# Reading a nanobody's interface with the ribonuclease VapC

The surface this nanobody covers on VapC, a bacterial ribonuclease, is built from short stretches of helix and the loops between them. It mixes small hydrophobic patches with charged side chains and exposed backbone.

Target sequence: MRAVDTNVLVRLLTHDDEAQTRIAKRIIAAGETFVLSTVLLETEWVLRGAYRFAQPDVNSALRALGGLRGVTFEAPDVIAQALDWHQEGMDFADAIHLASAGRCDAFVTFDRKFAKRAKTLAATPIKVL

Starting nanobody (VHH): QVQLVESGGGLVQAGGSLRLSCAASGFTGGPLVVYWYRQAPGKEREWVAAIMGSGGTIRYADSVKGRFTISRDNAKNTVYLQMNSLKPEDTAVYYCNVLASGVGERADFYWGQGTQVTVSA

Here is the predicted structure of the unmutated complex.
Amino acid sequence: MRAVDTNVLVRLLTHDDEAQTRIAKRIIAAGETFVLSTVLLETEWVLRGAYRFAQPDVNSALRALGGLRGVTFEAPDVIAQALDWHQEGMDFADAIHLASAGRCDAFVTFDRKFAKRAKTLAATPIKVL
Amino acid sequence: QVQLVESGGGLVQAGGSLRLSCAASGFTGGPLVVYWYRQAPGKEREWVAAIMGSGGTIRYADSVKGRFTISRDNAKNTVYLQMNSLKPEDTAVYYCNVLASGVGERADFYWGQGTQVTVSA
């Protein structure tokens, strides 16, 4: 099983370098591809910031990566939950953090806007400081 | 069962226009990303344009910016490439490539068979 970095995923999705895109497609087609949660987080940031993807388009792209034949996410249940909350408007980093905290007694934050949204979406108790 | 059909190619004189279509069928849900590629005789296949999701994100190669416009009709599961101000160097076979899932299958990249565009001087 092989881990891939963010640029492999970015080339696969954007196709803006044809030689690297062909290589990325070949790597994925060979199967046994492992995608780290930190790489997914960086990929979201790159697509949004550098490539100006709209939030629904980033959401769809990340779901497509998880659905690819031969691709395995490090934490598939966490990412699926994070993508559901991201679809509802939550920042992806916030969504991953909250989804990863499912076994915790509470999620503690200074961010009142995040807390208000998180309380309507997640079962994890939210404690605003 | 998964099918991509390009159409709209033909012979046109320089400065003319064509509209290409890529019709998708047999997928679960709509295509997540649709790309247009072209391949001129004796050259490598090159990326031309992309449209993401429901049409919120659109990208073009520098060689076609300002002349080509990509769009989609979600009701028809069809993506269009409007090509204006055509030049002889735009002569190529044009392909659509999509990232999507077939019924009961994981996602994959699918290619159409291509449509020929010929621009005469």
């Amino acid at each position: 099983m092989r881990a891939v970095d963010t640029n492999v995923l970015v080339r696969l999705l954007t196709h803006d370098d044809e030689a690297q895109t062909r290589i990325a497609k070949r790597i994925i087609a060979a199967g046994e591809t492992f995608v780290l949660s930190t790489v997914l987080l960086e990929t979201e940031w790159v697509l949004r910031g550098a490539y100006r993807f709209a939030q629904p388009d980033v959401n769809s792209a990340l779901r497509a990566l998880g659905g690819l034949r031969g691709v395995t996410f490090e934490a598939p249940d966490v990412i699926a939950q994070a993508l559901d909350w991201h679809q509802e408007g939550m920042d992806f980093a916030d969504a991953i953090h909250l989804a990863s905290a499912g076994r915790c007694d509470a999620f503690v934050t200074f961010d009142r806007k995040f807390a208000k949204r998180a309380k309507t979406l997640a079962a994890t108790p939210i404690k605003v400081l | 069962q998964v099918q991509l059909v390009e159409s709209g190619g033909g012979l046109v004189q320089a400065g003319g226009s064509l509209r290409l279509s890529c019709a998708a069928s047999g997928f679960t849900g709509g295509p997540l990303v649709v790309y247009w590629y072209r391949q001129a005789p004796g050259k490598e296949r090159e990326w031309v344009a992309a449209i993401m999701g429901s049409g919120g994100t659109i990208r073009y190669a520098d060689s076609v910016k300002g002349r080509f416009t990509i769009s989609r009709d979600n009701a028809k599961n069809t993506v269009y490439l409007q090509m204006n101000s055509l030049k002889p160097e735009d002569t190529a076979v044009y392909y659509c490539n999509v990232l999507a899932s077939g019924v009961g299958e994981r996602a994959d990249f699918y290619w159409g068979q291509g449509t020929q565009v010929t621009v005469s001087a």

Numbering runs sequentially along each chain rather than following an antibody scheme. All structures and outcomes here come from computation, and no affinity has been measured.

At the start, the binder's Tyr35, Tyr37 and Trp47 gather around the target's His15. CDR2 lies against the target's Phe53 and Asp57, while CDR3 spans the target's Lys25 and Gly67 to Arg69. Each mutant carries substitutions in the binder and is compared with the template, the best design so far.

## CDR2 and the contacts on either side

Y35T with G53D is predicted to bind worse, so the starting design remains the template. In that design, the binder's Tyr35 rests on the target's Leu13 and His15 and hydrogen-bonds to the Leu13 backbone. Threonine is probably too short to do the same, and the new aspartate puts negative charge where glycine grazed the target's Asp57. The mutant has no reliable pose in which to check either idea.

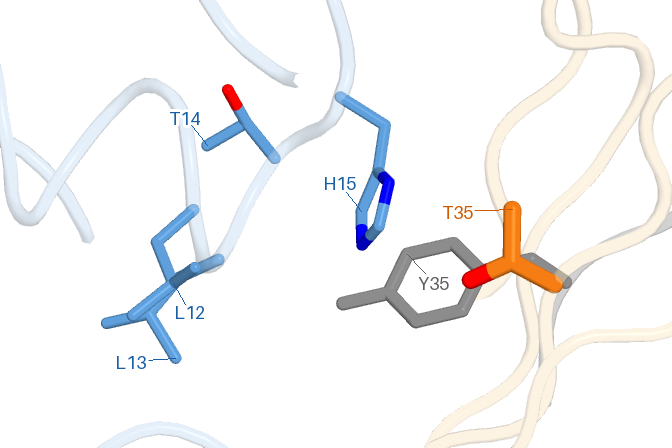
Y35T beside the target's Leu13 and His15, with the old side chain in gray, the new one in orange and target residues in blue. Here and below, any dashes link polar atoms that lie close in one sampled model; the description keeps to bonds found in a majority of the models.

For G56R with R106P, predicted affinity is far higher, and this mutant becomes the template. The binder's Arg56 lies against the target's Ala54 and Pro56, where glycine made little contact, and its Ser54 now meets Pro56 too. Pro106 gives up arginine's hydrogen bonds to the target backbone but still leans on the target's Arg69. Elsewhere, binder Leu32 leaves target Ala64, and binder Arg59 loses its salt bridge to target Asp16. Proline may stiffen CDR3 and relieve repulsion between arginines, though either substitution could be responsible for the gain.

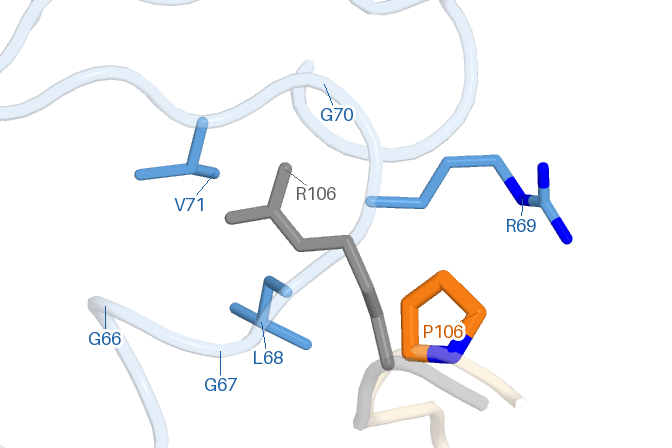
R106P beside the target's Gly66 to Val71.

M52F with G53L is a better predicted binder, and both are carried forward. Like methionine, the binder's Phe52 contacts the target's Phe53 and Asp57, and an aromatic ring may fit that neighbour more snugly. Leu53 keeps the backbone hydrogen bond to Asp57 that glycine had. The binder's Leu32 and Arg59 recover their lost contacts, although Arg59 lets go of the target's Thr14 backbone.

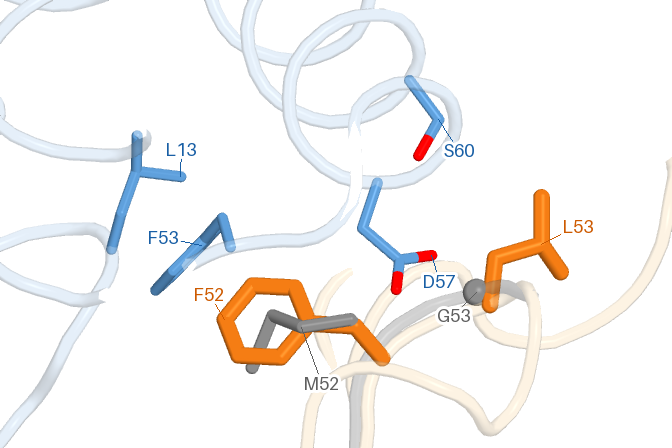
M52F and G53L near the target's Leu13, Phe53, Asp57 and Ser60.

L53N with G55E lowers predicted affinity and is set aside. The binder's Asn53 loses the backbone hydrogen bond to the target's Asp57, and Glu55 finds no lasting partner. An acid so near Asp57 may be unwelcome, or the loop may need its glycine.

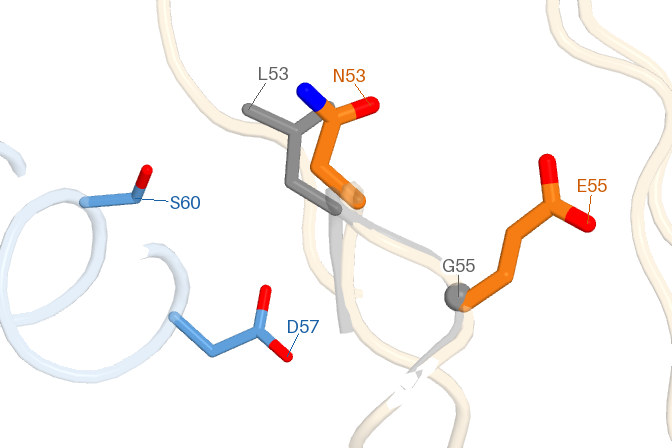
L53N and G55E near the target's Asp57 and Ser60.

S54G with L99D is predicted to bind far worse, and the template stands. There, the binder's Ser54 touches the target's Pro56 and hydrogen-bonds to Asp57 through both backbone and side chain, while Leu99 covers the target's Ala64. The mutant removes the hydroxyl and places a charge at a hydrophobic contact. Both are plausible costs, but its pose is too uncertain to interpret.

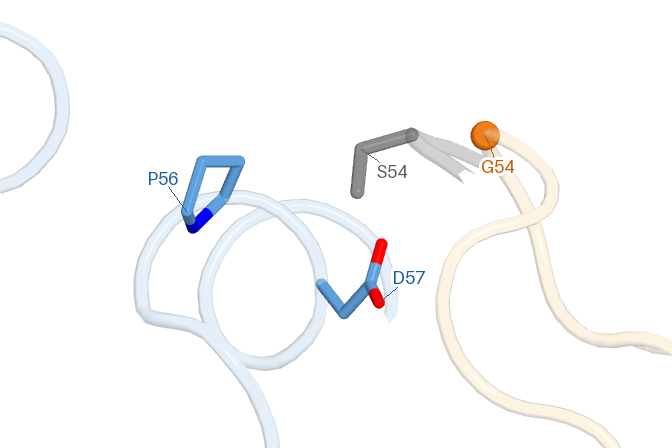
S54G beside the target's Pro56 and Asp57.

G55S alone gives a poorer predicted binder, so glycine stays. The binder's Gly55 only brushes the target's Asp57, and serine makes no consistent contact. Since even a small, neutral side chain costs something, the likely explanation is loop shape: glycine allows backbone angles that other residues resist.

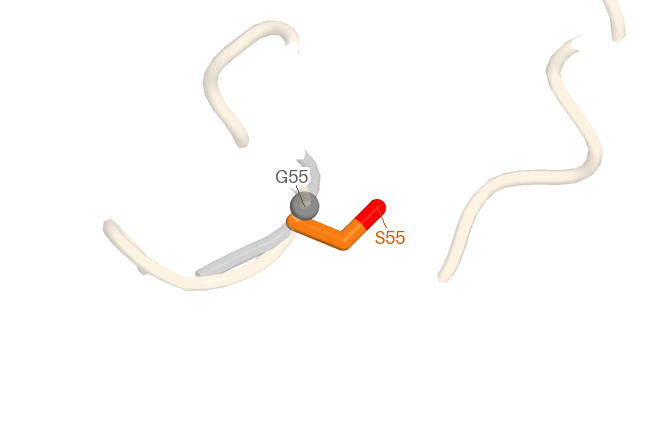
G55S, with no target residue close enough to be drawn.

## CDR3, CDR1 and the surface from Ser60 to Arg69

Predicted affinity is far lower for R56G with A107E, and neither is kept. The binder's Ala107 had touched the target's Leu68 and formed a backbone-to-backbone hydrogen bond with Gly67, whereas glutamate holds on to nothing. Gly56 exchanges arginine's contact with the target's Ala54 for a backbone bond to Asp57, while the binder's Leu53 and Ser54 each lose a bond to that aspartate. With both loops disturbed, the cost cannot be assigned to one.

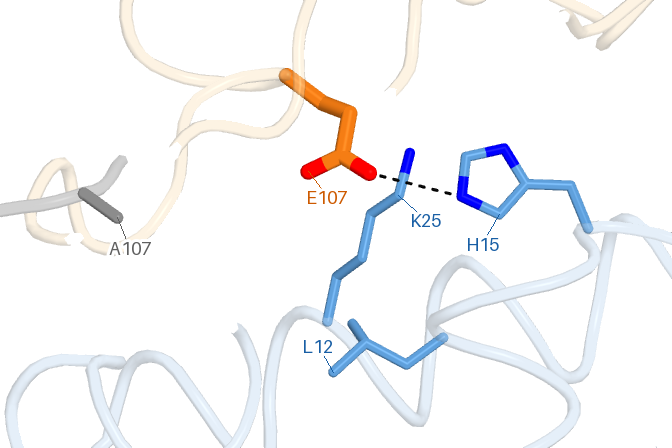
A107E near the target's Leu12, His15 and Lys25, with the old binder laid onto the new pose.

E105P with F109L is also a far poorer predicted binder and is dropped. The binder's Glu105 had formed a salt bridge with the target's Arg69, and Phe109 had nestled among the target's Leu12, His15 and Lys25. Now the pose shifts: Pro105 meets the target's Ala29, Leu109 has no stable contact, and the binder's Asn97 loses its hydrogen bond to Lys25. The charge pair and the ring may both help position CDR3.

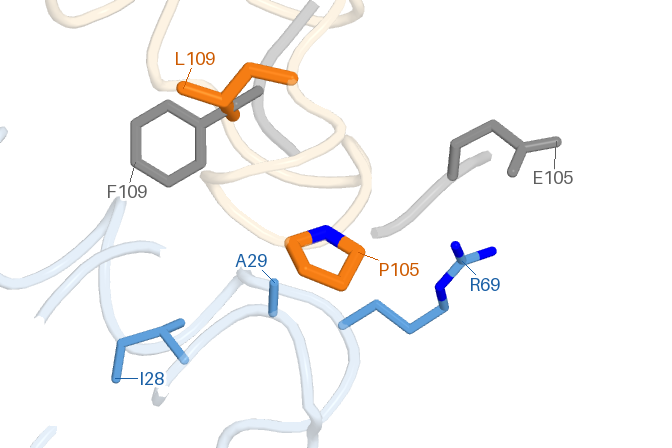
E105P and F109L near the target's Ile28, Ala29 and Arg69, with the old binder laid onto the new pose.

L32V is predicted to bind better and enters the template. Leucine at this CDR1 position touched only the target's Ala64, while valine reaches Ser60 as well. A shorter side chain that branches close to the backbone seems to sit better against this shallow helical face.

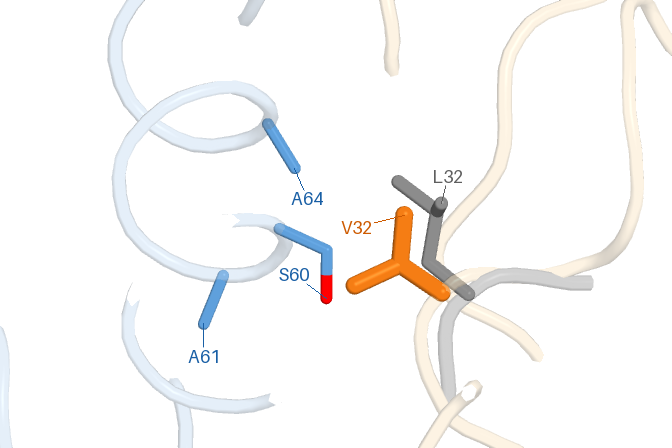
L32V against the target's Ser60, Ala61 and Ala64.

A107F with F109D leaves predicted affinity about the same, so the template is retained. The binder's Phe107 loses the backbone bond to the target's Gly67 but spreads over Leu12, Lys25, Ile28, Ala29 and Leu68, taking up part of the patch that Phe109 covered. Asp109 instead pairs with the target's Arg69, and the binder's Tyr35 moves its hydrogen bond from the target's Leu13 to Leu12. Apparently CDR3 can supply its aromatic ring from another position.

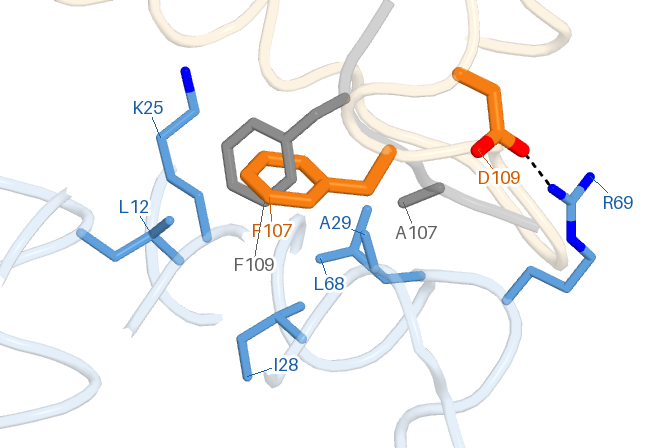
A107F and F109D among the target's Leu12, Lys25, Ile28, Ala29, Leu68 and Arg69, with the old binder laid onto the new pose.

## The Tyr51 to Asp57 stretch and its surroundings

T57V with R59K is predicted to bind far worse and is not kept. The binder's Thr57 had rested on the target's Phe53 and hydrogen-bonded to the Ala54 backbone and to Asp57. Valine has nearly the same shape but no hydroxyl, and it keeps none of these contacts. The binder's Leu53 and Ser54 also lose their backbone bonds to Asp57, while Lys59 leaves the target's Tyr51 and only grazes Asp16. The hydroxyl may hold this network together, though it is not tested alone.

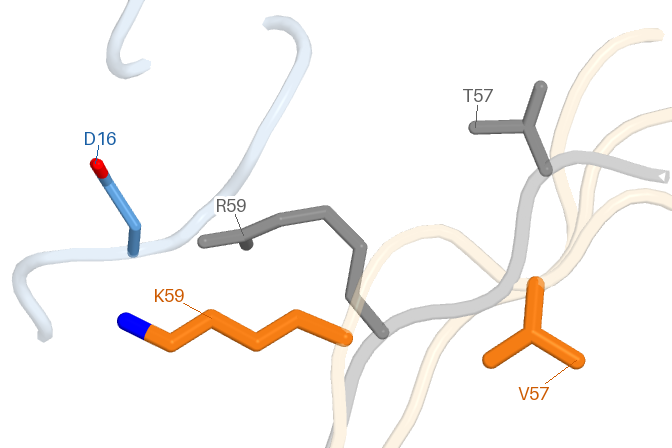
T57V and R59K near the target's Asp16, with the old binder laid onto the new pose.

With R59D and N97L, predicted affinity is essentially unchanged, and the template stays. The binder's Asp59 loses arginine's contact with the target's Tyr51, and Leu97 cannot make asparagine's hydrogen bond to the target's Lys25. The binder's Tyr35 gains a bond to the target's His15. Both lost contacts look dispensable, which points toward the binder's Thr57 as the costlier loss in the previous mutant.

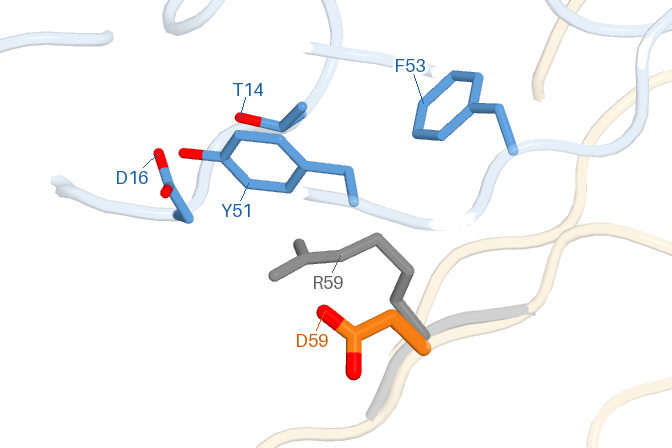
R59D near the target's Thr14, Asp16, Tyr51 and Phe53.

F52M with S54T yields a poorer predicted binder and is discarded. The binder's Met52 still touches the target's Phe53 and Asp57, and Thr54 preserves serine's hydrogen bonds to Asp57 and its contact with Pro56. The contacts do not explain the decline.

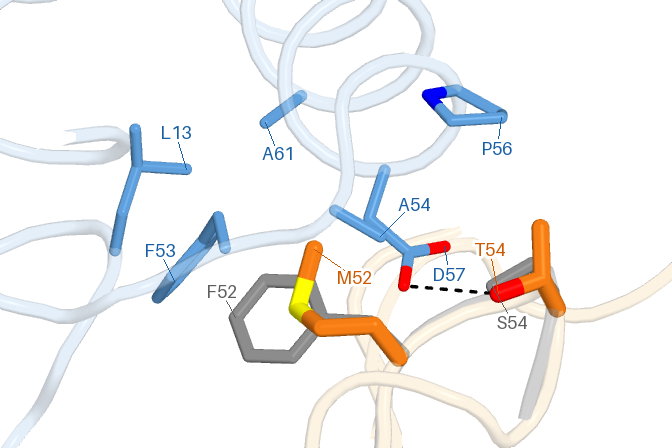
S54T and F52M near the target's Phe53, Ala54, Pro56 and Asp57.

For S54N with F109M, predicted affinity falls far below the template's, and neither is adopted. The binder's Asn54 keeps the backbone bond to the target's Asp57 but not the side-chain bond. Met109 scarcely reaches the target's Lys25 and leaves Leu12 and His15, and the binder's Glu105 loses its salt bridge to Arg69. Unlike the mutant with Phe107, this one has no other ring to take over.

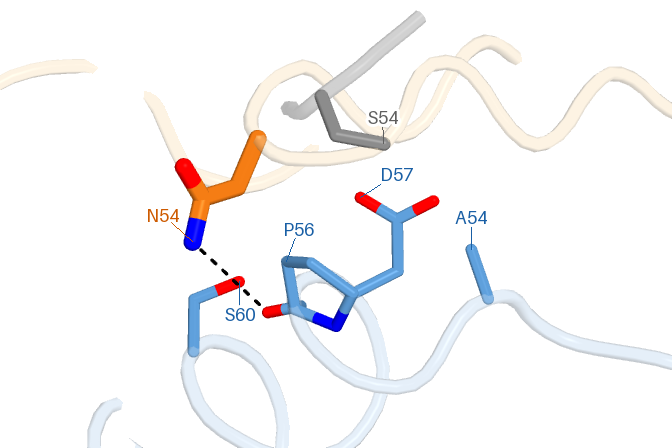
S54N near the target's Ala54, Pro56, Asp57 and Ser60.

Y35V with S54D is likewise predicted to bind far worse, leaving the template in place. No dependable pose emerges. Valine lacks the reach and hydroxyl that the binder's Tyr35 uses at the target's Leu13 and His15, and Asp54 would face the target's Asp57 with a like charge. Either could unseat the binder.

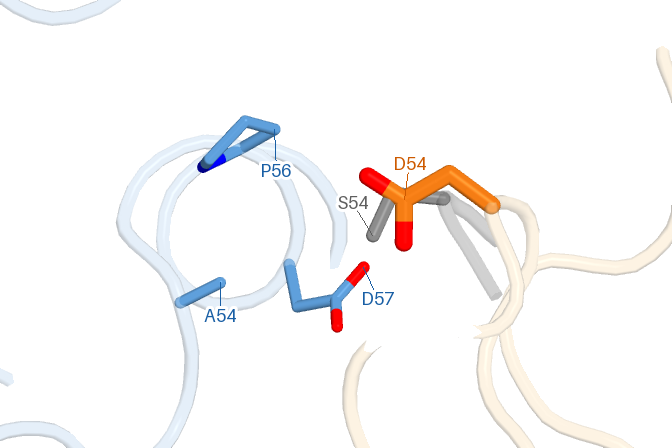
S54D beside the target's Ala54, Pro56 and Asp57.

L53R is predicted to bind about as well as the template, which keeps its leucine. The binder's Arg53 makes the same backbone hydrogen bond to the target's Asp57 and forms no salt bridge with it. That such different side chains perform alike suggests this position works mainly through its backbone.

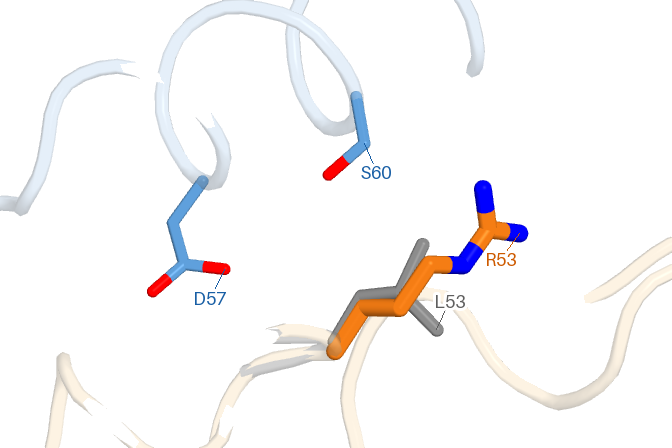
L53R near the target's Asp57 and Ser60.

L53P with S54F has far lower predicted affinity and is rejected. Proline has no backbone NH to donate, so the binder's Pro53 loses the bond to the target's Asp57 and touches Ser60 instead. Phe54 keeps its backbone bond and its contact with the target's Pro56 but lacks serine's hydroxyl. The binder's Val32 also comes away from Ser60 and Ala64, suggesting that the disturbance spreads to CDR1.

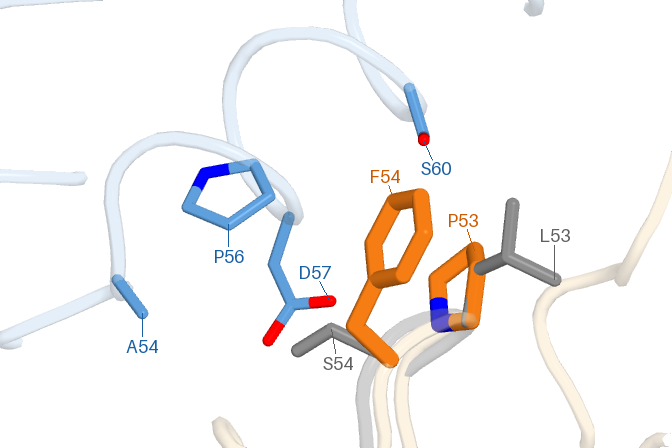
L53P and S54F near the target's Ala54, Pro56, Asp57 and Ser60.

## The interface as a whole

The best design carries L32V, M52F, G53L, G56R and R106P. It is predicted to bind far better than the starting nanobody, and its interface is modelled with confidence.

Final sequence: QVQLVESGGGLVQAGGSLRLSCAASGFTGGPVVVYWYRQAPGKEREWVAAIFLSGRTIRYADSVKGRFTISRDNAKNTVYLQMNSLKPEDTAVYYCNVLASGVGEPADFYWGQGTQVTVSA

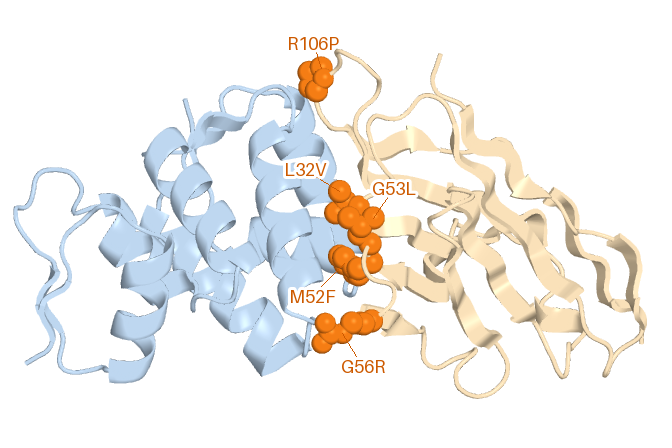
The whole final complex, with the target in pale blue, the binder in pale orange and the side chains that differ from the start as orange spheres.

Around the target's Asp57, the predictions favor a CDR2 rich in hydrogen-bond donors: the binder's Ser54 and Thr57, plus a free backbone NH at position 53, where leucine and arginine both serve. They also favor Gly55 in this loop, with Phe52 against the target's Phe53 and Arg56 against its Ala54.

On the hydrophobic patches, they favor the binder's Val32 and Leu99 over the target's Ala64, its Tyr35 across the target's Leu13 and His15, and a CDR3 aromatic ring beside the target's Leu12 and Lys25. The target's Arg69 is met by the binder's acidic Glu105 and Asp108, with Pro106 between them. The binder's Arg59 and Asn97 appear more negotiable.

The predictions argue against acids at binder positions 53 to 55, proline at 53, shrinking Tyr35, losing the CDR2 hydroxyls, and removing the CDR3 ring without a replacement. Only the preferences for Val32 and Gly55 and the tolerance of Arg53 rest on single substitutions. The rest are inferred from paired changes and modelled contacts.